Client: A tryptophan on a loop marks this site on a DUF1918 domain-containing protein from Streptomyces. The target is: MKRVERGDYVVDEATRQRMPPEPAWVGRVQTVLDAGQVRLVTPHGAEWTARVENLTEAEASQRAAYDAAVPHRVGARR

My starting minibinder, 71 residues long, is: SVAEDRAAADAARSAYRFIARALARGQGDPASLERARDDMVGLARELERRSSSPEIRREARELLRLFRRLR

Predicted complex (target, then binder):
Amino acid sequence: MKRVERGDYVVDEATRQRMPPEPAWVGRVQTVLDAGQVRLVTPHGAEWTARVENLTEAEASQRAAYDAAVPHRVGARR
Amino acid sequence: SVAEDRAAADAARSAYRFIARALARGQGDPASLERARDDMVGLARELERRSSSPEIRREARELLRLFRRLR
Repeated sequence: MKRVERGDYVVDEATRQRMPPEPAWVGRVQTVLDAGQVRLVTPHGAEWTARVENLTEAEASQRAAYDAAVPHRVGARR
Repeated sequence: SVAEDRAAADAARSAYRFIARALARGQGDPASLERARDDMVGLARELERRSSSPEIRREARELLRLFRRLR
């Protein structure tokens, strides 16, 4: 079982679809839960629960894309 | 700027795809999905009203229609 911490960028391989082809979801760890689960969050604030066994480490490009998608806290136009 | 508006529209579309898939599969925290949807609807409305790009305004209208169908 992989160790994960709040703030880690991870890919939830269980969300990957082949029909239609869609990439797995990238999230940041918001909370580590019991029973090998974690709460993940999107750049838009949506959350889901994932199993640690399905997580892989996000690549640099995935982390950059995640950060670029985060809305600005003040002055959303920036 | 048009570049910022494009980024915002892209973010809203990405959020739509995520929320639609999460709802269809019964995944995700319902309160967080509703909050994210409401935030992105607000962003799309701002783009429709304020973007100088006719293309981005049209895309914003499409996104508003898409978010409405999620309910």

Consultant: Every structure and outcome here is computed, with binding predicted rather than measured. Each candidate carries a binder substitution and is compared with the reference, the best design so far.

Client: Loop residue D29 makes a salt bridge with target R39 and a backbone hydrogen bond with target E47. Does D29Y improve the binder?

Consultant: It appears not; predicted binding worsens greatly, and no reliable pose emerges. Losing the salt bridge probably outweighs any relief from repulsion by E47.

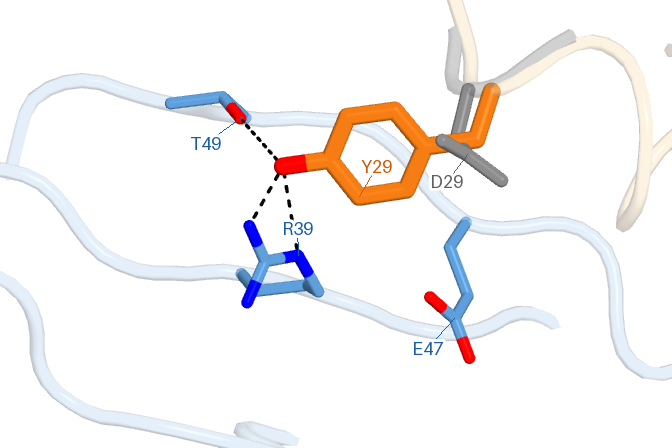
D29Y, with the old side chain gray, the new one orange, and target R39, E47 and T49 blue. These views use one predicted model apiece and draw its polar contacts as dashes; the description keeps to bonds found in a majority of the models.

Client: R35, in helix 2, forms a salt bridge with target E47. How does binding shift, if at all, with R35D?

Consultant: It shifts far downward in the prediction, leaving the binder's placement uncertain. Aspartate likely turns attraction into repulsion.

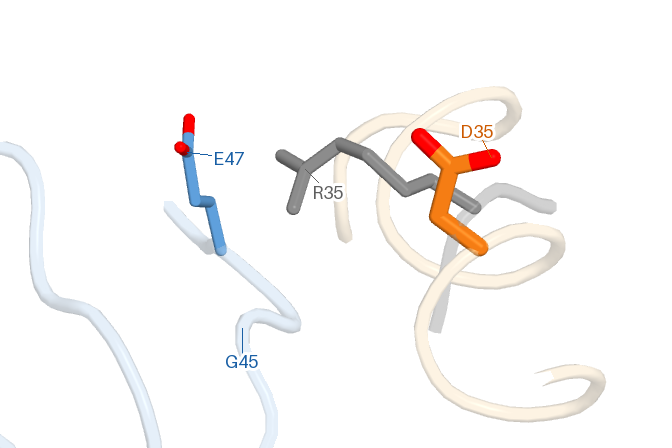
R35D beside target G45 and E47.

Client: A15, in helix 1, rests against target H44. Is binding worse or better with A15L?

Consultant: Much worse, most likely, with no dependable complex predicted. Leucine may be too large for the space beside H44.

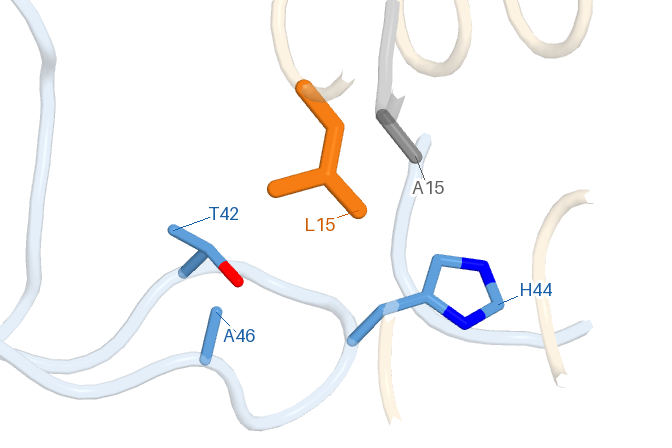
A15L near target T42, H44 and A46.

Client: A36, in helix 2, sits against target A46. How would you characterise the impact of A36P on the bound state?

Consultant: The modelled bound state is strongly destabilised, and its geometry is unclear. Proline lacks the backbone hydrogen a helix needs, so it probably distorts this stretch.

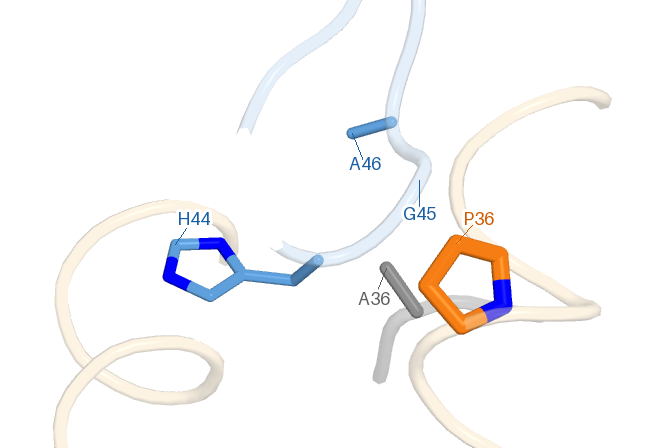
A36P with target H44, G45 and A46.

Client: Back at the arginine paired with target E47, is R35E an improvement?

Consultant: It appears not; computed binding drops sharply, without a convincing pose. Glutamate is longer than aspartate but presumably meets the same repulsion.

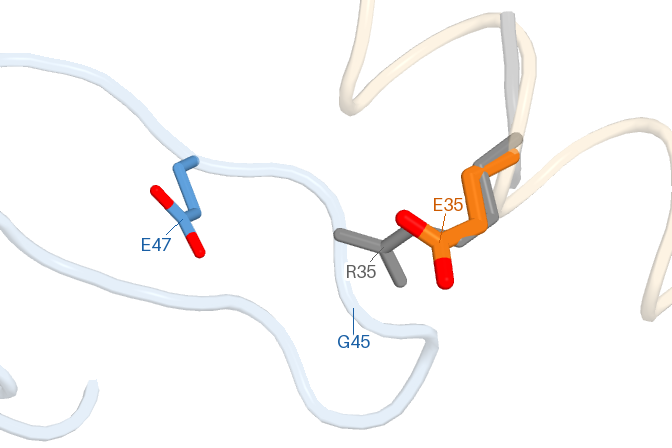
R35E beside target G45 and E47.

Client: Does binding shift when R35H replaces that same salt-bridging arginine?

Consultant: Predicted binding shifts downward, though less steeply. Histidine holds no lasting contact with the target. Shorter and mostly neutral, it likely forfeits the bridge while avoiding repulsion.

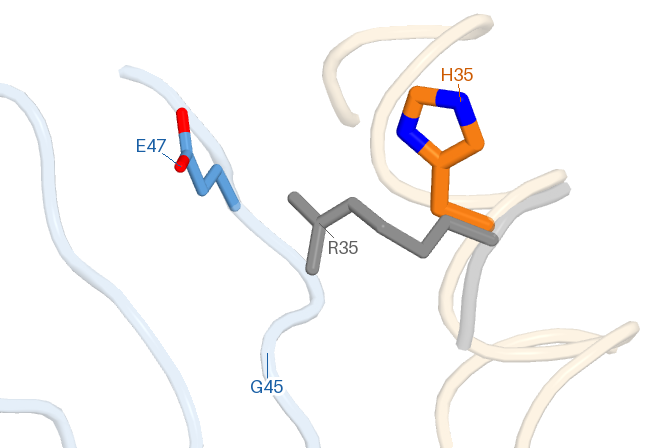
R35H beside target G45 and E47.

Client: F18, in helix 1, nestles among target W25, T42, A46 and W48. Is F18V worse or better?

Consultant: Far worse, the prediction suggests, and no clear binding mode remains. Valine is probably too short to fill this partly aromatic pocket.

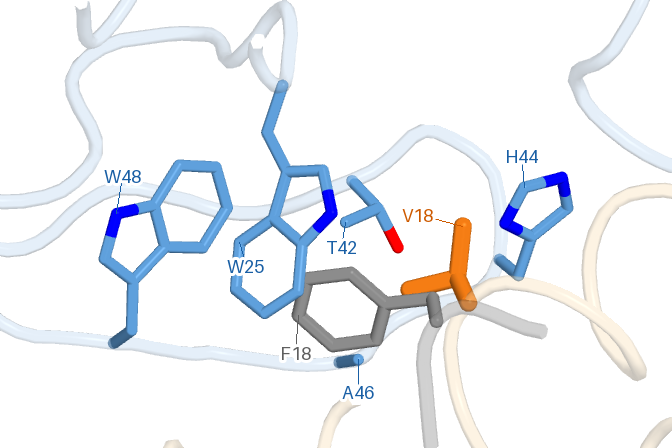
F18V among target W25, T42, H44, A46 and W48.

Client: What does A15M, at the alanine against target H44, do to the bound state?

Consultant: It greatly destabilises the modelled complex, leaving no trustworthy arrangement. Flexible methionine fares like branched leucine, which points to size as the problem.

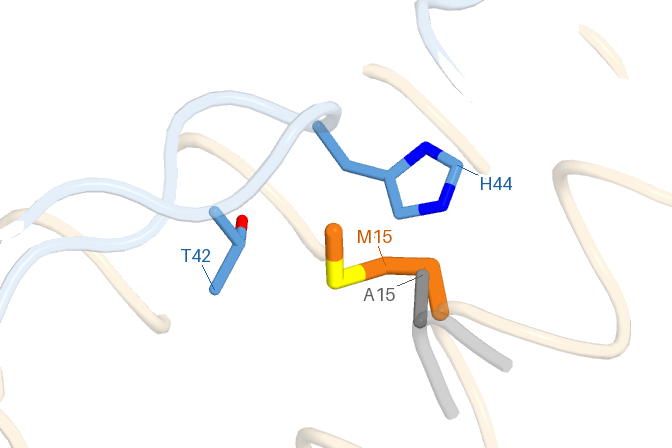
A15M near target T42 and H44.

Client: Is the binder improved by R35P, again replacing the partner of target E47?

Consultant: Apparently not; expected binding is far weaker and the pose unresolved. Proline removes the charge and probably bends helix 2 as well.

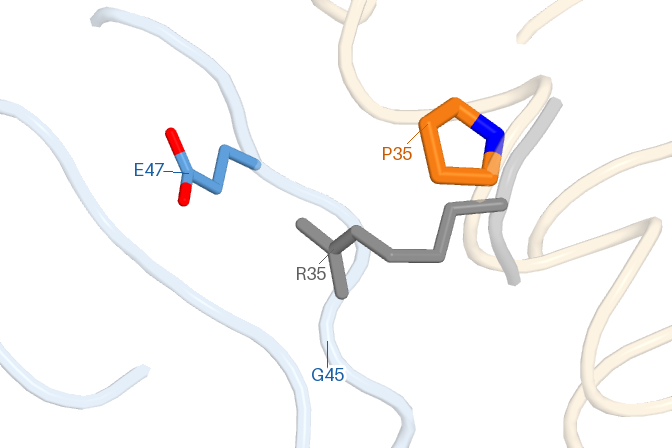
R35P beside target G45 and E47.

Client: Which way, if any, does binding move with F18R, replacing the ring that touches target W25 and W48?

Consultant: Steeply downward, by prediction, with no credible pose. Arginine can stack on tryptophan, but burying its charge here is likely costly.

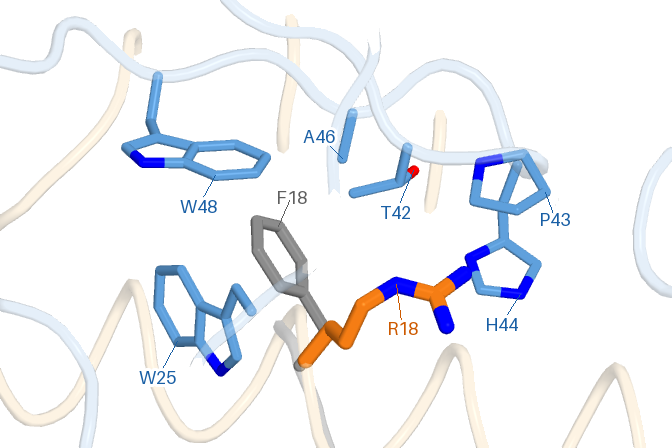
F18R overlaid on the reference pose, with target W25, T42, P43, H44, A46 and W48.

Client: Loop residue G28 only grazes target E47 and W48. Does G28K make binding worse or better?

Consultant: Most likely much worse; the prediction settles on no firm placement. Such light contacts don't explain the loss, though the loop may need glycine's backbone freedom.

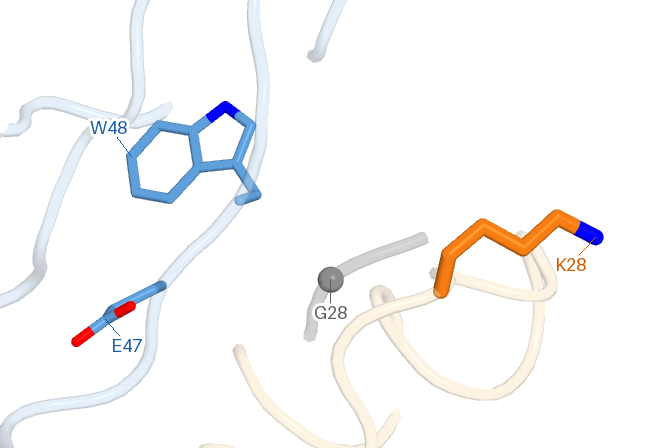
G28K overlaid on the reference pose, with target E47 and W48.

Client: How does A36H, at the alanine touching target A46, affect the bound state?

Consultant: The computed bound state is heavily destabilised, with no reliable geometry. Histidine probably crowds the spot where the helix meets the target's strand.

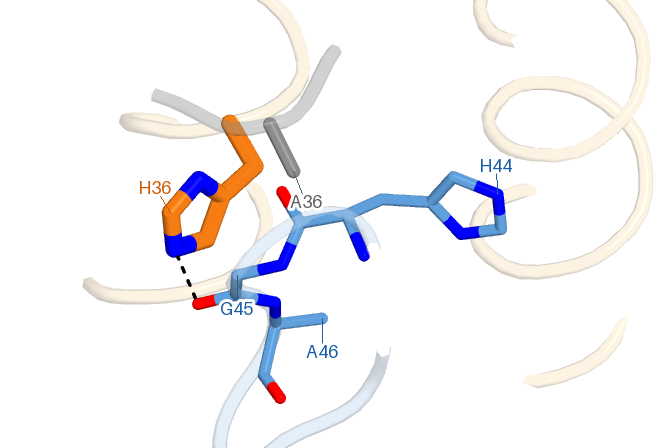
A36H with target H44, G45 and A46.

Client: A11, in helix 1, lightly brushes target H44 and A69. Does A11N improve the binder?

Consultant: It appears so; predicted binding strengthens. Asparagine hydrogen-bonds to H44 and to the backbone of A69, and rests against A69 too. Its amide likely reaches polar partners that alanine cannot use. Elsewhere, binder R21 gains contact with target E22, and binder A36 with target H44. This candidate becomes the reference.

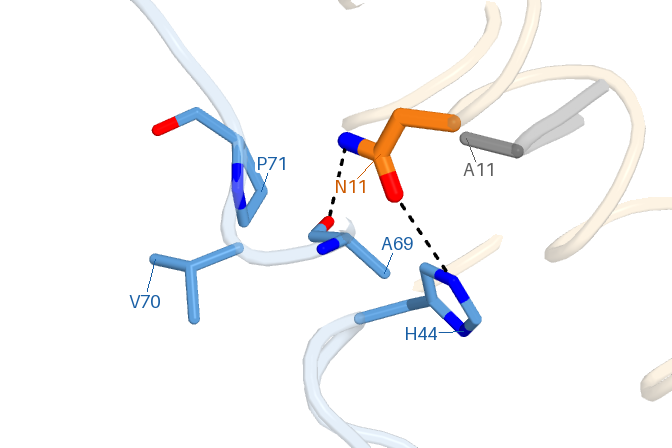
A11N near target H44, A69, V70 and P71.

Client: With A11N in place, does binding shift with G28P, at the glycine skimming target E47 and W48?

Consultant: Modelled binding shifts far downward, and the pose becomes uncertain. As with lysine, the loop may be unable to adopt a shape that glycine allows.

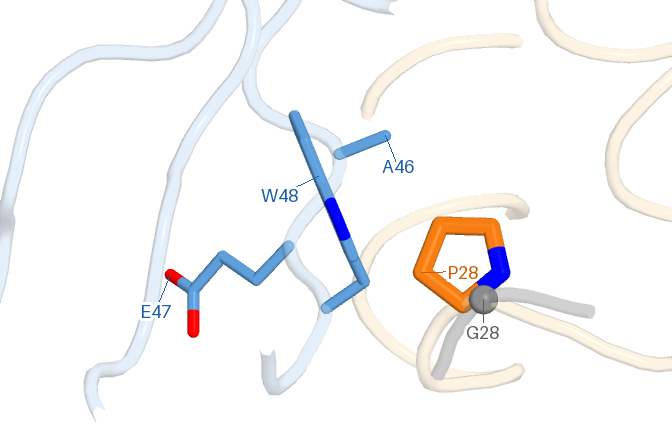
G28P with target A46, E47 and W48.

Client: Is F18L worse or better than phenylalanine against target W25, T42, A46 and W48?

Consultant: Much worse, on the prediction. Leucine still touches W25 and T42 but loses A46 and W48. Binder R21 gains a hydrogen bond to the backbone of target P23, while binder R25 comes away from target W25. Hydrophobicity alone seems insufficient; spanning the pocket probably takes the broad ring.

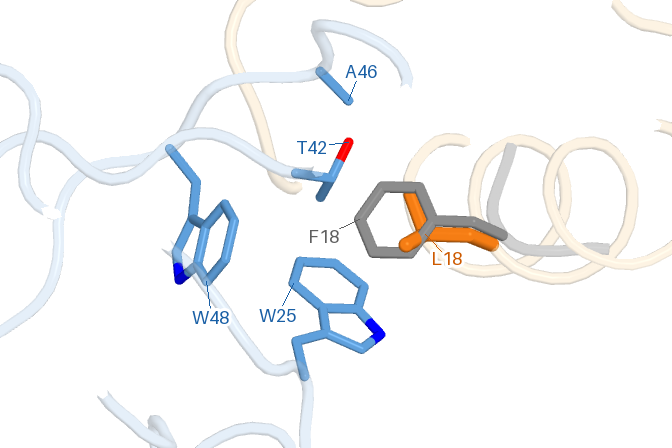
F18L among target W25, T42, A46 and W48.

Client: S32, in helix 2, touches target A46 and E47 and hydrogen-bonds to the latter's backbone. What is the impact of S32T?

Consultant: The bound state's predicted stability is essentially unaltered. Threonine keeps those contacts, presumably because it keeps the hydroxyl, although binder R25 loses its hydrogen bond to target Q17 and its contact with target W25. The reference retains serine.

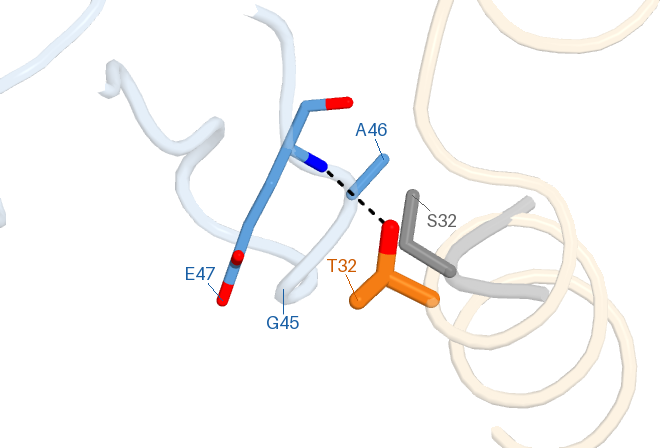
S32T beside target G45, A46 and E47.

Client: In the reference, R21 in helix 1 lies against target E22. Is the binder improved by R21Q?

Consultant: It appears so; computed binding is stronger. Glutamine trades that contact for a hydrogen bond to target W25, while binder M40 loses touch with target P71. The shorter, neutral amide may be well placed to accept a bond from the tryptophan's ring NH. This substitution is carried forward.

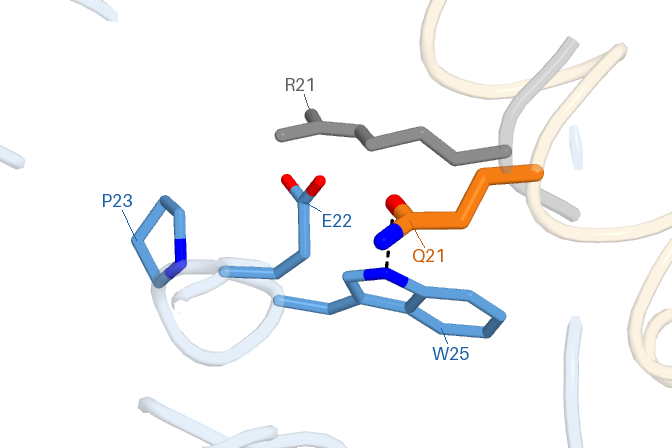
R21Q near target E22, P23 and W25.

Client: Which design comes out best overall?

Consultant: A11N+R21Q, predicted to bind far better than the start, with a confidently modelled interface: SVAEDRAAADNARSAYRFIAQALARGQGDPASLERARDDMVGLARELERRSSSPEIRREARELLRLFRRLR

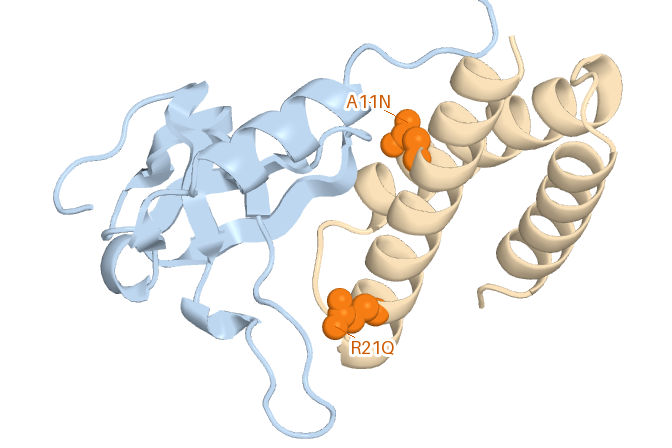
The whole final complex, target pale blue and binder pale orange, with the A11N+R21Q side chains as orange spheres.

Client: So what does this target want from a binder?

Consultant: On helix 1, the predictions favor the ring of F18 against target W25 and W48, with an amide on either side: N11 bonding to target H44 and A69, and Q21 to target W25. They favor small alanines at binder positions 15 and 36, acidic D29 facing target R39, and glycine at binder position 28. Serine or threonine serves at binder position 32, bonding to the backbone of target E47. Binder R35 beats every replacement tried, although its salt bridge is not among the final design's contacts.

They disfavor bulk at the close-fitting alanines, smaller or charged replacements for binder F18, tyrosine in place of binder D29, acids or histidine at binder position 35, and proline at the tested loop and helix positions.